# Fitting a nanobody to a Methylovulum toxin

The nanobody in this study covers a surface made of an N-terminal strand and neighbouring helices on a toxin from Methylovulum psychrotolerans. The strand offers backbone hydrogen bonds, while the helices mix small nonpolar patches with charged side chains. All structures and outcomes here are computed, with binding judged from modelled complexes and never measured.

Target sequence: MGRYLFSNQAAADLADLYCYGYAHHGEQQADAYAESLRQTCHLLADYPLMNRERHEFMPPVHIHHHQQHLIVYRVEFDHIVIVRFLHNRMDIQRHLEDQYDS

Starting nanobody: QVQLVESGGGLAQAGGSLRLSCAASGRTFISYDMAWFRQPPGKEREFVAAGAWYGGSTYYADSVKGRFTISRDNAKNTVYLQMNSLKPEDTAVYYCAATTVSSTTDPEEYIYWGQGTQVTVSS

In silico complex, binder last:
């Protein structure tokens, strides 16, 4: 079973998206969505190259579309790093630059 | 940044029960896998139980399976360890810990640690 880890910003993104879902759609729906995200994170760890590396972004990343969100990740030798969970309407490059400009 | 504070330790008789609590601070609590470790006297820290950041997935060291139950209440930012059928060999300092690494029992992969709470089980 492949392994993943969250960046600090991905952990914050996940907390934000869960709280948003809870407030707007209730606990049951927020829980179901979080579970589906967790299962997808395991899938990406098992098949890290199922999404192409996107060189139009700096630095290059892999992007997987999951319902209302994008899972942005990097592939390392023996695991993946989930870099961000971004809402579909967000500017991907701007949010990647904010993370790496620190 | 997550801060963890354990409570609920103390003295128990063999066959008894204790419930440990771990209060977490920080907005990102729900994003972490949470675990309990313990350090018996004169021994290295060892894995006890873990729960995934979401979904109710739990896993346990063989020595505690069927006796201990980890649970979490995300609304209260709290993790629990219900310890039943206690044995003298369960005597240890119990630590709460958090990680963003999936499915790990390796203490070196845990990022945040509580201060520990002493559990003593008399025969």

Numbering runs sequentially along each chain, not by an antibody scheme. Each variant is built on and compared with the template, the best design so far. Mutated residues belong to the nanobody, and the partners they contact belong to the toxin.

## 1. R27K, I30R, W53F, Y54Q

In CDR1, R27 forms a salt bridge with toxin D16, and I30 rests on A15 and Y18. In CDR2, W53 hydrogen-bonds to Y4 and lies against F6, L14, L37 and R38, while Y54 covers D31, A34 and E35 and bonds to R38 through its backbone.

The variant ranks far worse, with no reliable docking. Putting charge on a nonpolar patch while shrinking the tryptophan may be costly, but the mutations cannot be judged separately.

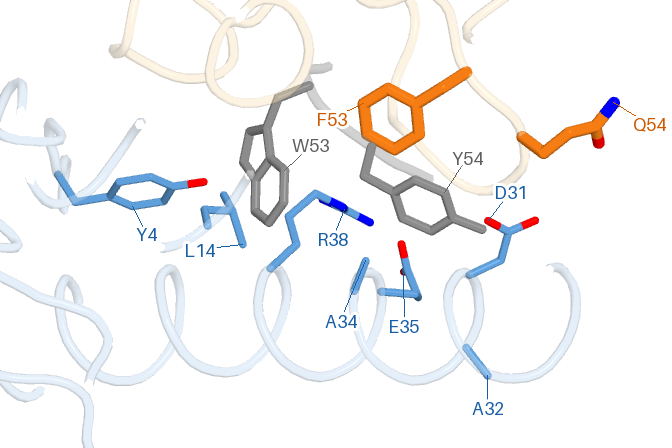
W53F and Y54Q overlaid on the template's pose near toxin Y4, L14, E35 and R38, with old side chains gray, new ones orange and target residues blue. Only one of the repeated predictions is pictured each time, with dashes for its possible hydrogen bonds; the text follows the consensus of the predictions, so the two can differ.

## 2. T28M, I30T, S31G, E109A

T28 sits on toxin A12 and A15, and I30 on A15 and Y18. S31 touches A11 and L14 and hydrogen-bonds to the A11 backbone. In CDR3, E109 pairs with R3.

By the model, this variant is much less likely to bind, and its placement is uncertain. It plausibly sacrifices both CDR1 packing and a salt bridge.

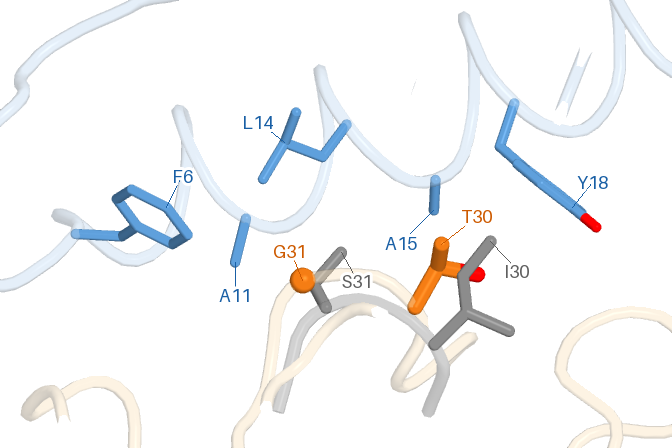
S31G and I30T beside toxin A11, L14, A15 and Y18.

## 3. Y54S, S103Q

Y54 lays its ring across toxin D31, A34 and E35, while S103 in CDR3 only grazes H42.

The pair ranks better and becomes the template. S54 fits against A34, E35 and R38, hydrogen-bonding to the latter two, and Q103 reaches H42. A small hydroxyl side chain may suit this charged stretch of helix better than a ring, though either mutation could supply the gain.

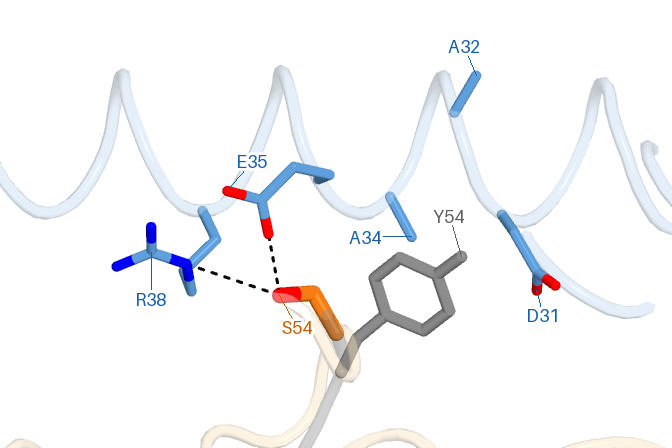
Y54S beside toxin D31, A34, E35 and R38.

## 4. S31I, S54Y, S57R, E109L

S31 bonds to the toxin's A11 backbone, and S54 to E35 and R38. S57 in CDR2 now just brushes R38, and E109 pairs with R3.

The combination is predicted to be very damaging. I31 still touches A11 and L14 and adds a backbone bond to R38, Y54 bonds to D31, and R57 meets M1. However, L109 hardly reaches R3, nanobody W53 leaves F6 and L37, and T100 loses a hydrogen bond to the F6 backbone. The new contacts apparently cannot offset these losses.

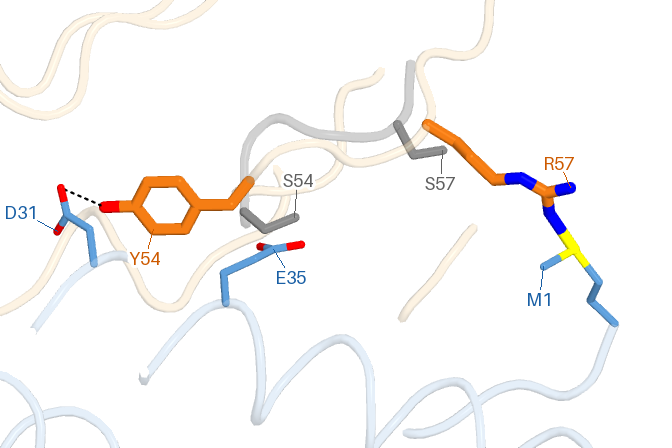
S54Y and S57R near toxin M1, D31 and E35, with the old binder overlaid on the new pose.

## 5. S31A, T100V

S31 uses its hydroxyl to bond to the toxin's A11 backbone. T100 in CDR3 pairs backbone to backbone with F6, touches that residue and makes a further hydrogen bond to its main chain.

The model finds this variant more likely to bind, so both mutations are carried forward. A31 nestles against F6 and A11, and V100 keeps the backbone pairing. Nanobody T28 gains contact with A11, and I30 with L14. Shedding hydroxyls may let the loops settle more snugly on this nonpolar patch.

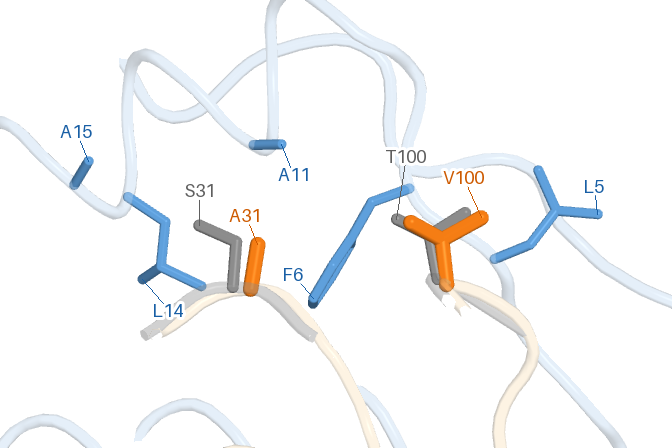
S31A and T100V near toxin L5, F6, A11 and L14.

## 6. T28K, G56E, S57A, T104L

T28 rests on toxin A11. The others are peripheral: G56 skims E35, S57 skims R38, and T104 skims R3.

The result ranks far below the template, without a dependable pose. A glutamate at 56 could repel E35, and lysine may fit poorly against A11, but neither idea is tested alone.

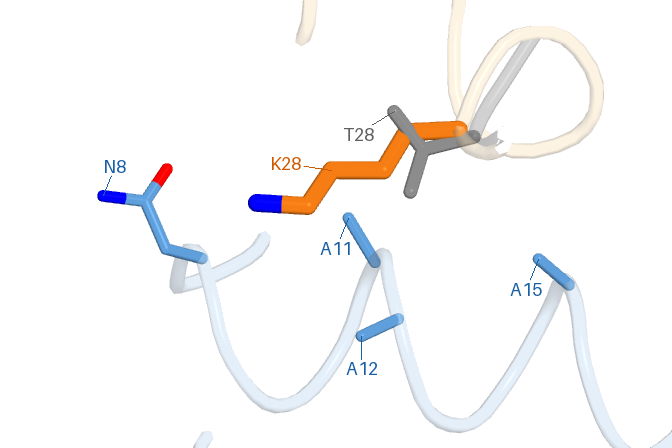
T28K near toxin N8, A11, A12 and A15.

## 7. T28Q, I30H, A31P, S102E

T28, I30 and A31 together cover toxin F6, A11, L14, A15 and Y18. S102 in CDR3 lies against Y4, bonding to its backbone through both main chain and hydroxyl.

Predicted binding falls sharply, and the model cannot place the nanobody with confidence. Proline may distort CDR1, and glutamate cannot donate the hydrogen bond that serine can.

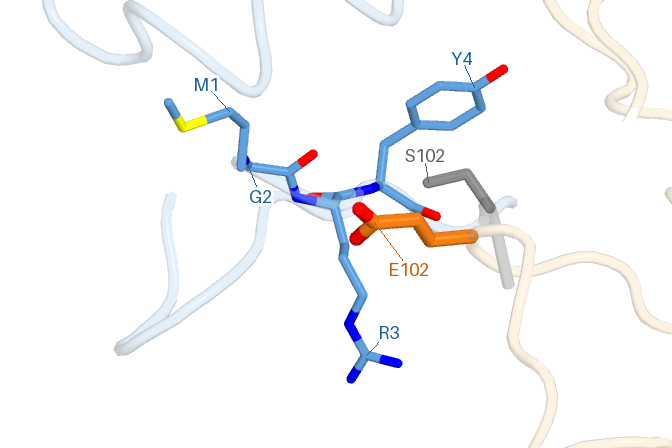
S102E overlaid on the template's pose beside toxin G2, R3 and Y4.

## 8. V101S, Q103S

Along the toxin's strand, V101 leans on L5, and Q103 now lightly touches G2 and H42.

This pair ranks much worse. S101 stays on L5 and adds a hydrogen bond to R3, whereas S103 has no lasting contact. These modest changes do not explain so large a drop.

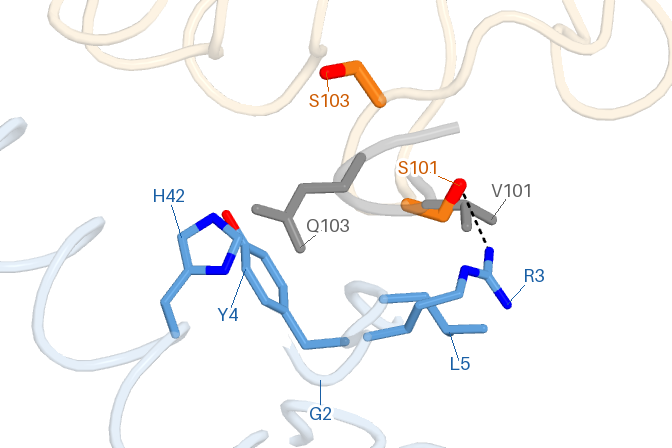
V101S and Q103S near toxin R3, L5 and H42.

## 9. S54F, V100W

S54 hydrogen-bonds to toxin E35 and R38, while V100 pairs with the F6 backbone.

Binding becomes far less likely in the model, which finds no convincing arrangement. Large rings at these close-fitting positions probably crowd the interface, and phenylalanine lacks serine's hydroxyl.

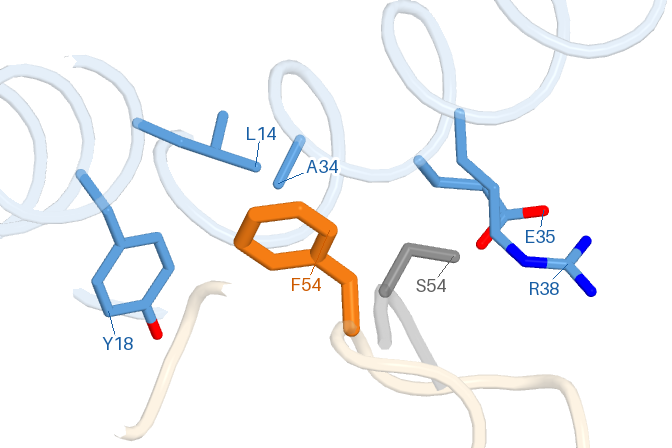
S54F near toxin Y18, A34, E35 and R38.

## 10. R27H, T28P

R27 holds the salt bridge to toxin D16, and T28 contacts A11.

The variant ranks worse. P28 preserves the A11 contact, but H27 rests on A15 instead of pairing with D16. The lost charge pair is a plausible cause, although proline could also constrain the loop.

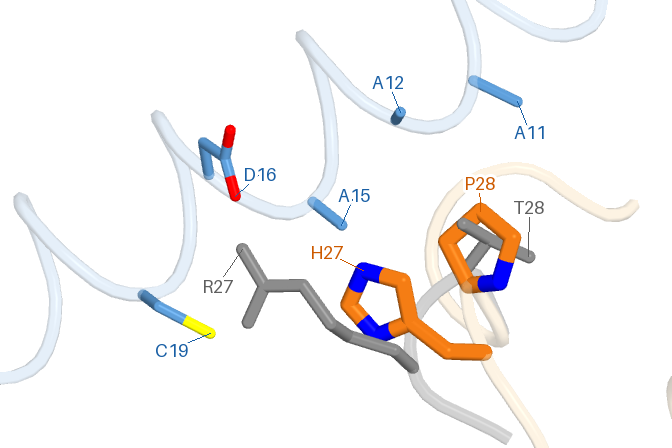
R27H and T28P near toxin A11, A15 and D16.

## 11. A31G, S54N, G56K, V100Y

A31 touches toxin F6 and A11, and S54 bonds to E35 and R38. G56 lies just within reach of E35, and V100 pairs with F6.

The model rates these mutations as severely damaging and gives no trustworthy pose. Any attraction between K56 and E35 may be outweighed by lost packing at 31 or added bulk at 54 and 100.

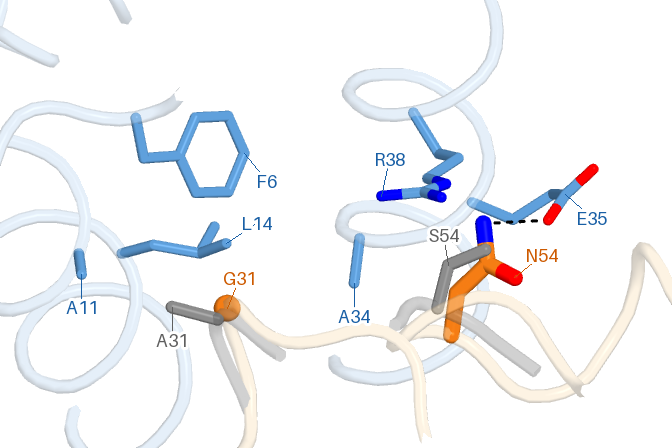
S54N and A31G near toxin F6, A11, E35 and R38.

## 12. T28N, S54D, S102D, E109L

T28 contacts toxin A11, S54 bonds to E35 and R38, S102 bonds to the Y4 backbone, and E109 pairs with R3.

Together the mutations rank far worse and leave the docking unresolved. The aspartates replace hydrogen-bond donors, D54 would sit near acidic E35, and leucine cannot form a salt bridge. Any of these could contribute.

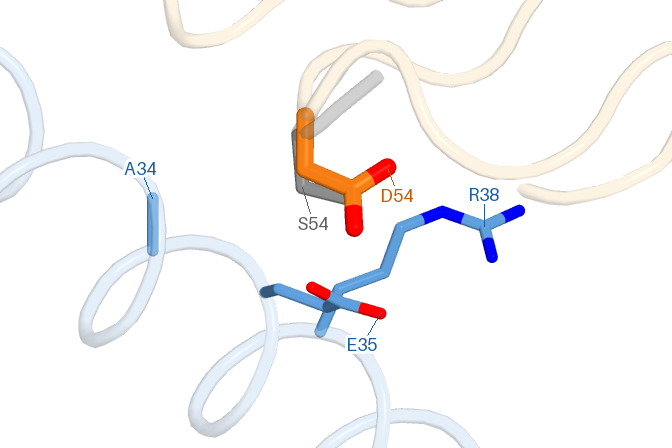
S54D beside toxin A34, E35 and R38.

## 13. G56S, S102N

G56 makes only glancing contact with toxin E35, while S102 is hydrogen-bonded along the Y4 backbone.

By the model, this variant is less likely to bind. Yet S56 bonds to E35, N102 keeps the Y4 pairing while reaching G2 and R3, and nanobody T28 picks up A12. The contacts do not account for the decline, a reminder that extra hydrogen bonds need not improve a design.

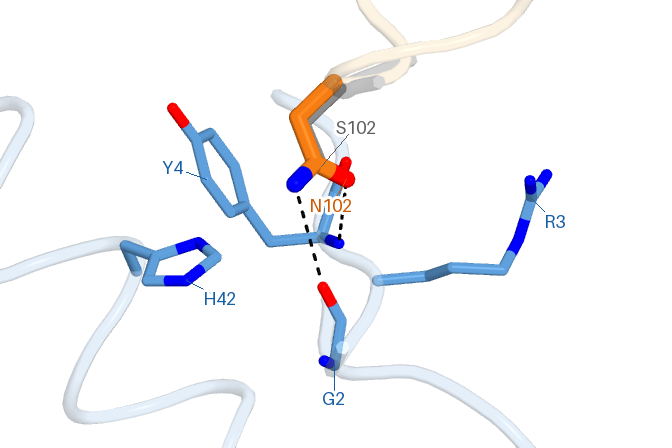
S102N near toxin G2, R3, Y4 and H42.

## 14. S54F, V101S

S54 offers its hydroxyl to the helix carrying toxin E35 and R38, and V101 sits against L5.

The ranking drops steeply. F54 spreads over Y18, D31, A34 and E35 but retains only a backbone bond to R38, and S101 merely skirts the strand. Nanobody I30 leaves L14 and framework N74 leaves Y18, although an unfavorable approach of nanobody D73 to E27 is relieved. The ring may be displacing neighbouring parts of the binder.

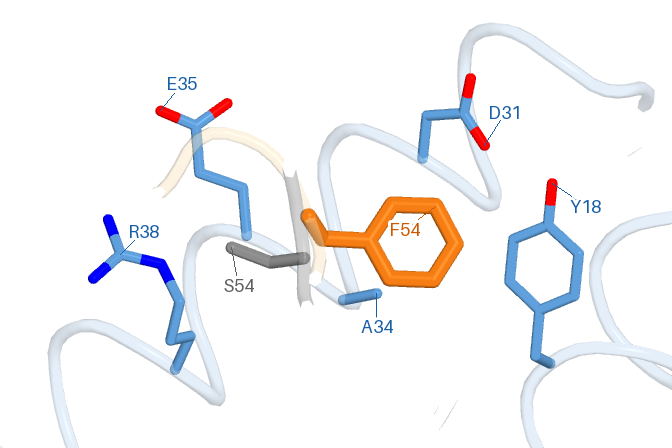
S54F against toxin Y18, D31, A34, E35 and R38.

## 15. A31I, S102N

A31 fits against toxin F6 and A11, and S102 pairs with Y4.

These mutations are predicted to be highly damaging. I31 keeps the same partners, but N102 touches Y4 and H42 without the backbone bonds, and nanobody V101 comes off L5. Since N102 kept its pairing in variant 13, the bulkier I31 may be helping to pry CDR3 from the strand.

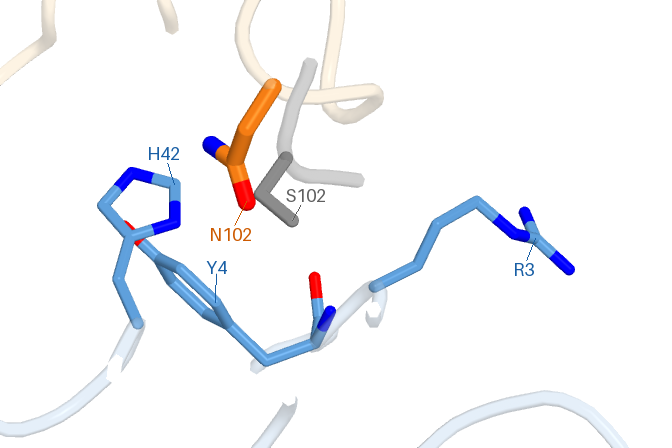
S102N near toxin R3, Y4 and H42.

## 16. D33T, V101S, Q103D, T104V

D33 in CDR1 has no persistent contact with the toxin. V101 rests on L5, Q103 brushes G2 and H42, and T104 brushes R3.

The set is predicted to be advantageous and becomes the template. The pose shifts: D103 lies against R3, T33 grazes R38, S101 skims the strand, and V104 makes no steady contact. Nanobody A31 trades F6 for L14 and a backbone bond to R38, and T28 gains A12, while I30 loses L14 and W53 loses its Y4 bond.

An acidic residue beside R3 may help, though no salt bridge is seen. V101S also appeared in two much poorer variants, so the gain is best assigned to the combination.

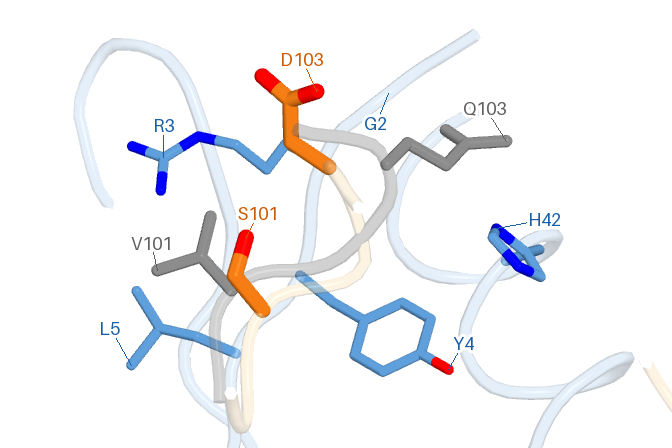
V101S and Q103D near toxin R3, Y4, L5 and H42.

## 17. A31T, D103G

A31 touches toxin A11 and L14 and bonds to R38 through its backbone, while D103 rests against R3.

This variant ranks far worse, with no credible pose, and the template stays. Branched threonine may crowd the helix, while glycine removes the side chain beside R3 and could loosen CDR3.

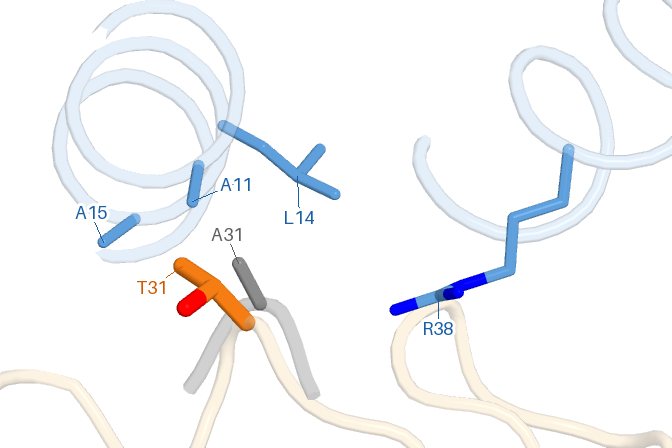
A31T overlaid on the template's pose near toxin A11, L14, A15 and R38.

## What this target wants from a binder

Variant 16 is the best design overall, ranking far above the start with a confidently predicted interface. It carries S31A, D33T, Y54S, T100V, V101S, S103D and T104V.

Final nanobody: QVQLVESGGGLAQAGGSLRLSCAASGRTFIAYTMAWFRQPPGKEREFVAAGAWSGGSTYYADSVKGRFTISRDNAKNTVYLQMNSLKPEDTAVYYCAATVSSDVTDPEEYIYWGQGTQVTVSS

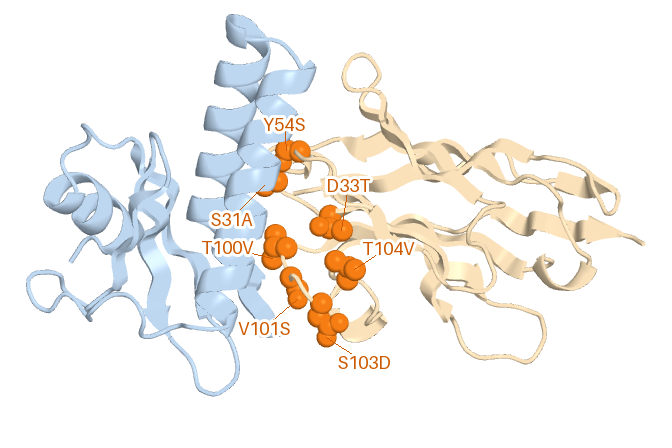
The final complex, with the target pale blue, the binder pale orange and side chains that differ from the start as orange spheres.

Along the toxin's strand, the predictions favor backbone pairing with F6 and Y4, supplied by compact V100 and S102. Nanobody D103 and E109 place negative charge near toxin R3, with E109 forming the salt bridge.

On the toxin's A11–Y18 helix, they favor close, mostly nonpolar packing from T28, I30 and a small A31. Near toxin D31, E35 and R38, they favor a small, polar CDR2: S54 bonds to R38, G55 to D31, and G56 and S57 to E35. The framework contributes too, with R72 forming salt bridges to toxin E27 and D31, and N74 bonding to Y18 and E27.

The predictions disfavor variants with larger side chains at nanobody positions 31, 54, 100 and 102, glycine at 31, or no acid at 109. Because mutations always came in groups, these preferences are inferences, but they point toward compact residues that let the loops lie close to the toxin.